Q: The target is the bacterial transcription elongation factor GreA: MSKKHLLTQEGLEKLKKELDLLTGQRRKEVIERIQEAVAHGDLSENADYAQAKEEQSFIEGRIQELEEILKNAEIIKAGGHSNIVTVGSTVKVHANGSERSYTIVGSNEANPAAGKISNESVVGQKLLGSKRGDKVSIETPGGKSMYEVLEIS

The starting minibinder is: SKKKIKKIRKKIIRKIFRGFRRIFFRIFRKFYKEFRKENGKNFEANSELWQFYDEVMELFYKLEKKLMKN

Modelled complex:
Amino acid sequence: MSKKHLLTQEGLEKLKKELDLLTGQRRKEVIERIQEAVAHGDLSENADYAQAKEEQSFIEGRIQELEEILKNAEIIKAGGHSNIVTVGSTVKVHANGSERSYTIVGSNEANPAAGKISNESVVGQKLLGSKRGDKVSIETPGGKSMYEVLEIS
Amino acid sequence: SKKKIKKIRKKIIRKIFRGFRRIFFRIFRKFYKEFRKENGKNFEANSELWQFYDEVMELFYKLEKKLMKN
């Protein structure tokens, strides 16, 4: 069984658009260059053939990756899973008598000063999959702290 | 003759754009591979890089075709 990929509807549409462009336009253009290189048959056309074949392999690799992702996609509704923490969620928690908000993002988008934490961080990992009302234990430098999930948006 | 000049012009245009595509492809692939090592399967970021790839290749295609018409 292939790994399931969680996507928003918007994310799914982006990947479908990319796949359409690659399978239609980019693939066609590379095939045309290969055919032209074969038809001309000189030494410079052999170098062009080799380059076009490298590009073809690169493009086909991306196409295969996109097809796998789309075959195994599970769509999550934007805001429709407001009671389950996912990547892209903003989570309000209560800890140590105060409220804090975290937005779970990919590691490349993390900005702790802005409340954007990595899905791979300790806090991010513990909050993922939580529901409103859940209490999770998170280790801090001062020991374990209990975080209660108040809201998910 | 006009026919001979048109043939030479097409050869020059084809060779120039072959070079543009080769240089861009090799640079993009290098940075894309490094990005994938560090970021894994970040679907949105990968798609944004591929959108950039697509935009540049589209510009090369359109300009080459435009120059070939004459």

A: Every structure and binding outcome here is a prediction from modelled complexes, not a measurement.

Q: What happens with aspartate in place of the binder's Ser47, which hydrogen-bonds to the target's Glu18?

A: The calculation strongly disfavors it, and no reliable binding pose emerges. The likely cause is that a hydrogen-bond donor gives way to a negative charge beside a glutamate. The starting design remains the running best.

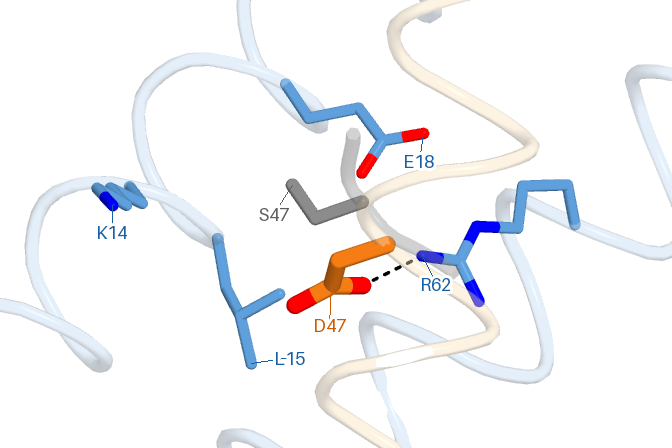
Aspartate in place of Ser47, with the old side chain gray, the new one orange, and the target's Lys14, Leu15, Glu18 and Arg62 blue. Each close-up shows one of several predicted models, with close polar atoms joined by dashes; the text counts only contacts that most of the models share.

Q: The binder's Phe43 rests against the target's His5, Leu7 and Ile69. What about asparagine there?

A: Predicted affinity is about the same, so the substitution is not kept. Asn43 leaves those residues for the target's Leu15, while the binder's Trp50 picks up the target's Ile59. The new contacts may offset the lost ring.

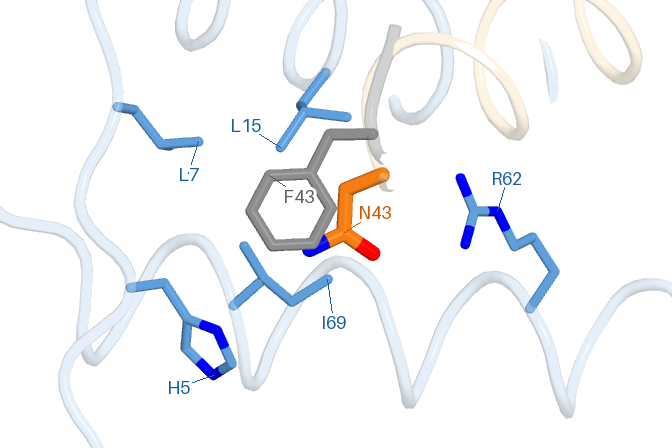
Asparagine in place of Phe43, with the target's His5, Leu7, Leu15, Arg62 and Ile69.

Q: And asparagine in place of the binder's Glu44, which grazes the target's Lys14 and Glu109?

A: The modelled interaction is essentially unchanged, and Glu44 stays. Asn44 lies against Glu109, and the binder gains a backbone hydrogen bond to the target's Asn108 and a salt bridge from its own Glu48 to Lys14, with no evident net benefit.

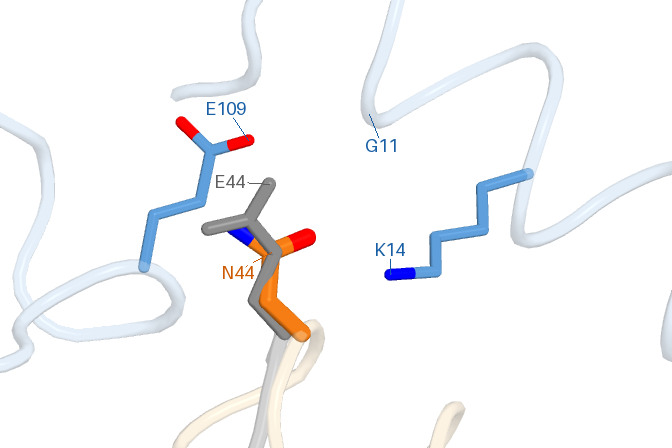
Asparagine in place of Glu44, with the target's Gly11, Lys14 and Glu109.

Q: The binder's Glu48 has no steady contact with the target. What does aspartate do there?

A: This design is predicted to bind better and becomes the running best. Asp48 forms a salt bridge with the target's Lys14, the binder's Glu44 and Ser47 settle against that lysine, and its Phe43 reaches the target's Leu15. The shorter side chain may hold the charge where this end of the second helix can sit more snugly.

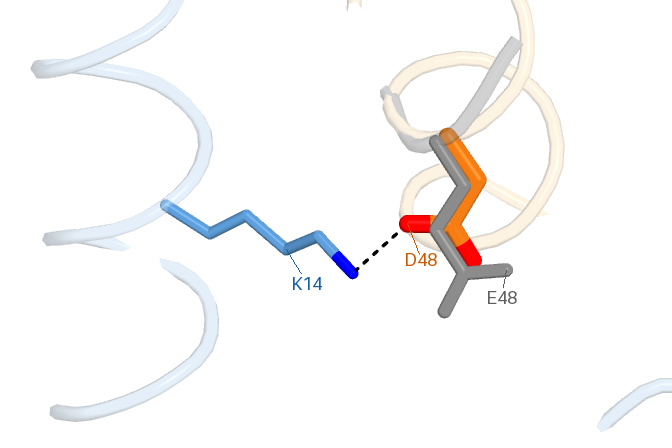
Aspartate in place of Glu48, with the target's Lys14.

Q: The binder's Arg36 makes a salt bridge with the target's Glu65 but also lies near the target's positively charged Arg62. How does methionine fare in its place?

A: Predicted affinity decreases, so Arg36 stays. Met36 only brushes Glu65. Elsewhere, the binder's Asp54 leaves the target's Leu21, and its Glu58 gains a hydrogen bond to the target's Gln25. The salt bridge seems worth more than any relief from repulsion.

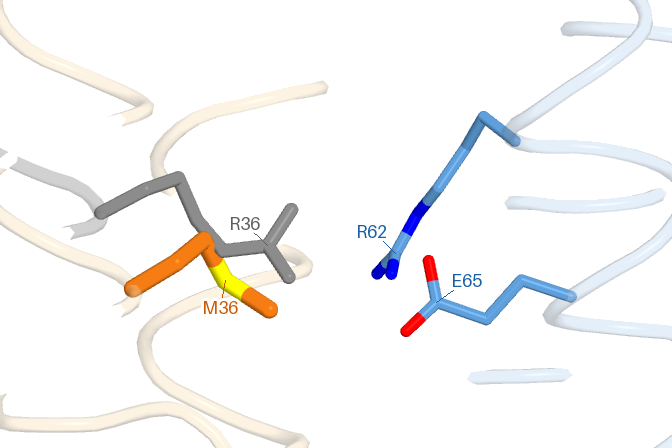
Methionine in place of Arg36, with the target's Arg62 and Glu65.

Q: What about proline in place of Asn42, a binder loop residue with no lasting target contact?

A: It is expected to be a much weaker binder and is dropped. Pro42 makes no steady contact either, and the binder's Lys41 merely moves away from the target's Lys3, so the contacts don't explain the result. Proline's rigid backbone may distort the turn into the second helix.

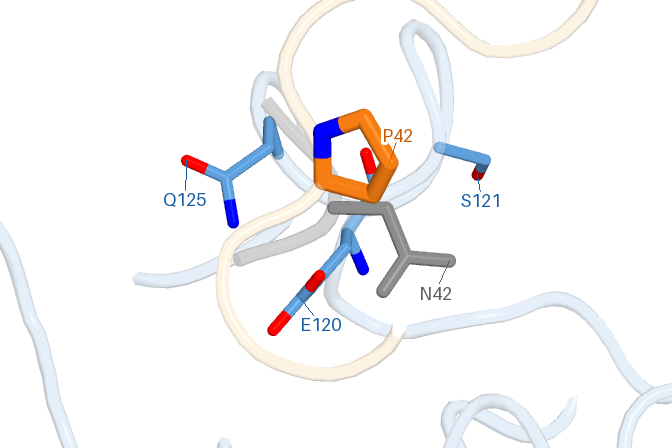
Proline in place of Asn42, with the target's Glu120, Ser121 and Gln125.

Q: The binder's Phe28 lies against the target's Phe58. What follows from glutamate there?

A: Predicted affinity falls sharply, and Phe28 is retained. The model finds no dependable pose for the complex. Glutamate probably fails because it replaces aromatic packing with a charge that is costly to bury.

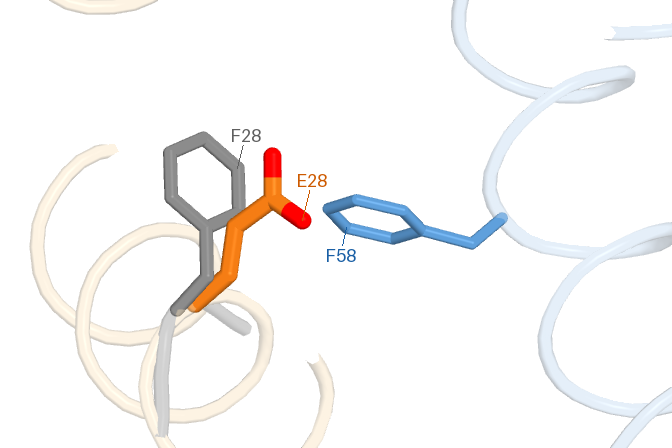
Glutamate in place of Phe28, laid onto the earlier design's pose, with the target's Phe58.

Q: The binder's Phe43 now touches the target's His5, Leu7, Leu15 and Ile69. What about serine in its place?

A: The modelled interaction gets weaker, and the running best stands. Ser43 keeps only Leu15 from that patch and turns to the target's Asn108, packing against it and forming hydrogen bonds. These apparently don't repay the lost packing. Asparagine was tolerated before Asp48 came in, though, so size alone may not be the explanation.

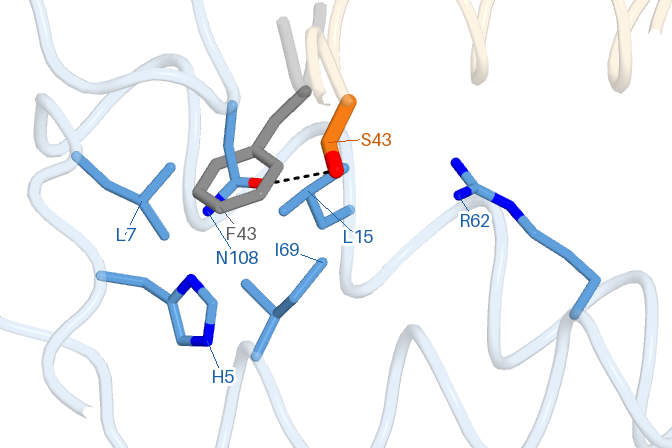
Serine in place of Phe43, with the target's His5, Leu7, Leu15, Arg62, Ile69 and Asn108.

Q: And glutamine in place of the binder's Arg36, the partner of the target's Glu65?

A: That design is predicted to bind worse and is set aside. Gln36 holds no steady contact. With both a nonpolar and a neutral polar replacement falling short, the position appears to need arginine's charge and reach.

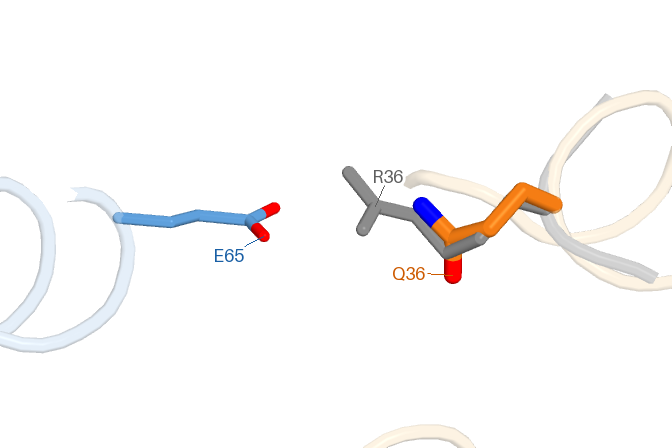
Glutamine in place of Arg36, with the old binder laid onto the new pose and the target's Glu65 drawn.

Q: What does tyrosine do in place of the binder's Phe43, against the target's His5, Leu7, Leu15 and Ile69?

A: Predicted affinity increases, making this the running best, with Asp48 and Tyr43. Tyrosine keeps all that packing and adds a hydrogen bond to His5, while the binder's Glu44 comes to rest on the target's Gly11. A ring with a polar tip seems well matched to a hydrophobic patch edged by histidine.

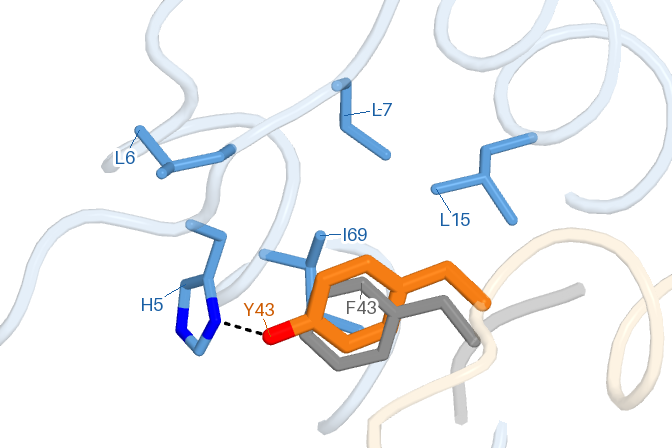
Tyrosine in place of Phe43, with the target's His5, Leu6, Leu7, Leu15 and Ile69.

Q: The binder's Tyr53 makes only glancing contact with the target's Phe58 and Ile59. What about valine there?

A: It is heavily disfavored by the calculation, so Tyr53 stays. Val53 has no steady target contact. The binder's Phe25 loses the target's Glu54 and its Trp50 loses the target's Leu22, although its Arg18 gains the target's Gln51. Tyrosine may brace the neighboring side chains, and valine, small and branched near the backbone, is also a poor helix former.

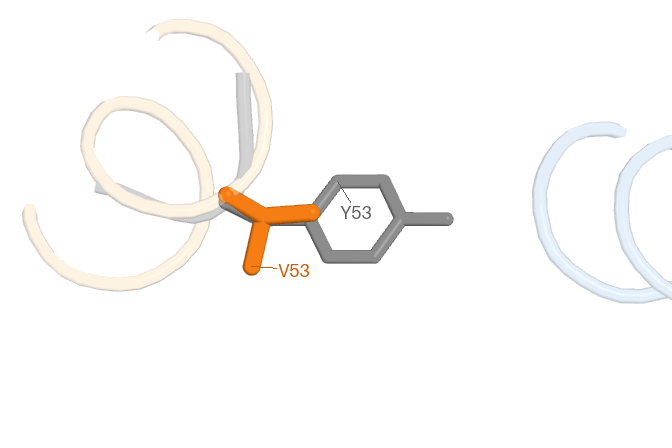
Valine in place of Tyr53, with the old binder laid onto the new pose and no target residue near enough to draw.

Q: The binder's Gln51 has no stable target contact. How does isoleucine fare in its place?

A: The modelled interaction gets stronger, and Ile51 joins Asp48 and Tyr43 in the running best. It packs against the target's Glu18 and Leu21. The binder's Trp50 also gains the target's Ile59, and Asp48 takes over from Glu44 in packing on the target's Lys14. Isoleucine probably helps by covering the leucine and the nonpolar stem of the glutamate.

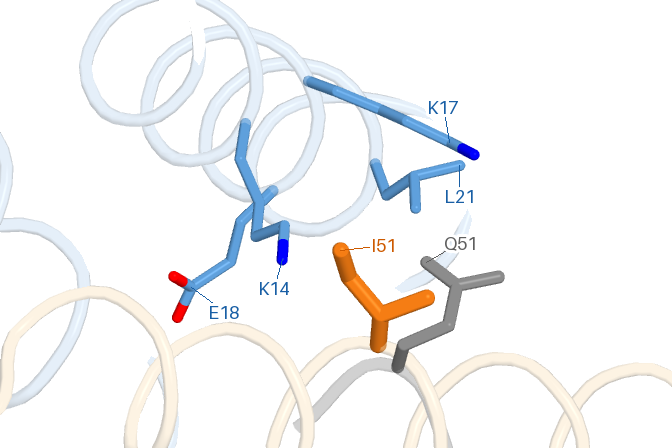
Isoleucine in place of Gln51, with the target's Lys14, Lys17, Glu18 and Leu21.

Q: The binder's loop residue Lys41 sits near a like charge, the target's Lys3. What happens with glycine there?

A: Predicted binding hardly moves, and the substitution is not carried forward. Gly41 makes no steady contact, and the binder's Trp50 slips off the target's Ile59. Repulsion between these lysines is probably mild.

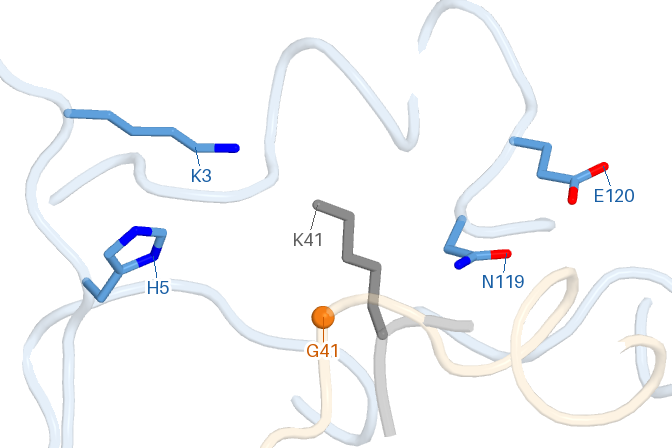
Glycine in place of Lys41, with the target's Lys3, His5, Asn119 and Glu120.

Q: And phenylalanine in place of the binder's Lys33, which has no regular partner on the target?

A: The calculation rates it about level with the running best, so Lys33 stays. Phe33 does reach the target's Phe58, but several binder side chains already surround that ring, perhaps leaving little to gain.

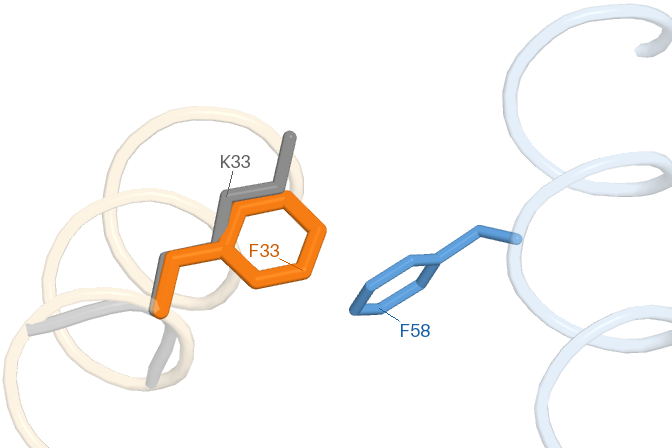
Phenylalanine in place of Lys33, with the old binder laid onto the new pose and the target's Phe58 drawn.

Q: The binder's Trp50 contacts the target's Glu18, Leu22, Phe58, Ile59 and Arg62. What about methionine there?

A: It is expected to bind about equally well, and Trp50 is retained. Met50 keeps all those contacts except Ile59, suggesting that a long, flexible hydrophobic side chain can do much of the ring's work.

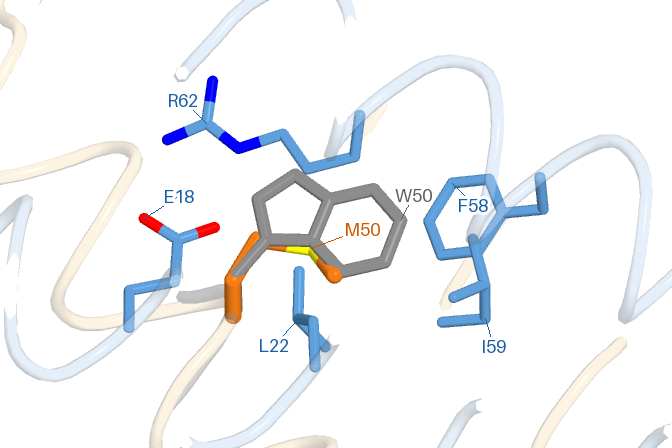
Methionine in place of Trp50, with the target's Glu18, Leu22, Phe58, Ile59 and Arg62.

Q: What comes of lysine in place of the binder's Glu38, which lacks a steady target contact?

A: There is no appreciable change in predicted affinity, so Glu38 stays. Lys38 finds no partner either, and the binder's Trp50 loses the target's Ile59. Charge likely matters little at a position outside the interface.

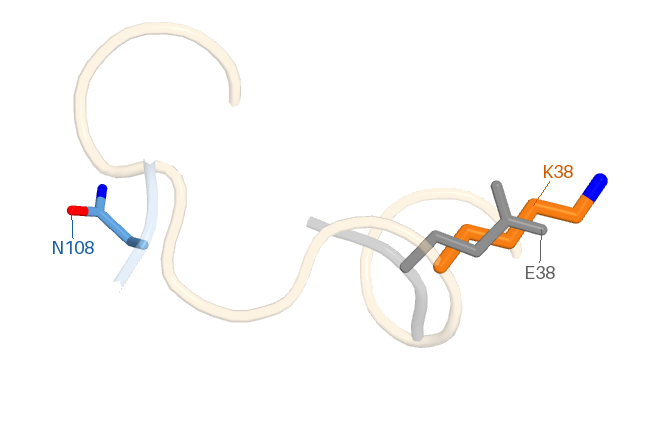
Lysine in place of Glu38, with the target's Asn108.

Q: And phenylalanine in place of the binder's Lys41, near the target's Lys3?

A: The modelled interaction is about as strong as before, and the running best stands. Phe41 leans on Lys3, and the binder's Arg22 gains a hydrogen bond to the target's Gln51, while its Glu44 loses one to the target's Thr8. As with glycine, removing the like charge brings no clear benefit.

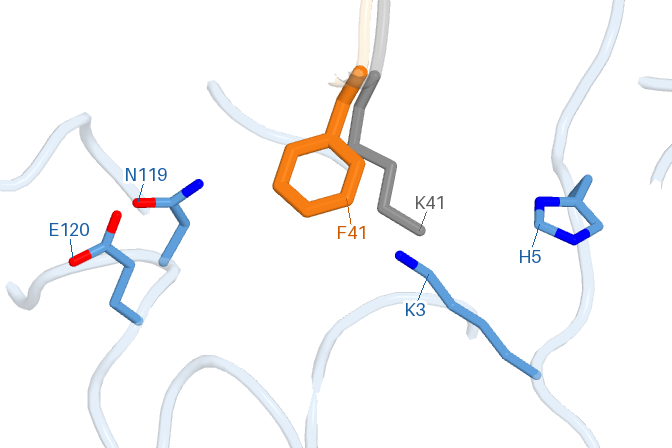
Phenylalanine in place of Lys41, with the target's Lys3, His5, Asn119 and Glu120.

Q: Which design is best overall?

A: The one with Tyr43, Asp48 and Ile51. It is predicted to bind far better than the starting design, with a confidently modelled interface. Its sequence is: SKKKIKKIRKKIIRKIFRGFRRIFFRIFRKFYKEFRKENGKNYEANSDLWIFYDEVMELFYKLEKKLMKN

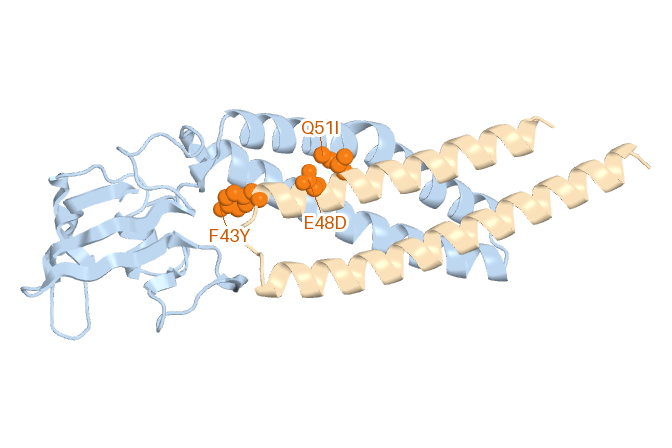
The final complex, with the target pale blue, the binder pale orange, and side chains that differ from the start as orange spheres.

Q: What does this target want from a binder?

A: The predictions favor a hydrophobic core around the target's Phe58, supplied by the binder's Phe25, Phe28, Tyr32 and a large nonpolar residue at position 50, either tryptophan or methionine. Beside it, they favor isoleucine at binder position 51 to cover the target's Leu21, and tyrosine at 43 to combine packing with a hydrogen bond to the target's His5.

Around that core, they favor matched polar partners: the binder's Arg36 for the target's Glu65, Asp48 for Lys14, and Ser47 for Glu18. The model also pairs the binder's Arg18 with the target's Glu45 and Asp48, and the binder's Asp54 and Glu58 with the target's Arg26, though no substitution tests those pairs.

The calculation disfavors acidic residues at binder positions 28 and 47, neutral ones at 36, serine at 43, proline at 42 and valine at 53. Those last two show that a residue with little direct target contact can still matter, whereas the substitutions tried at 33, 38, 41 and 44 make little predicted difference.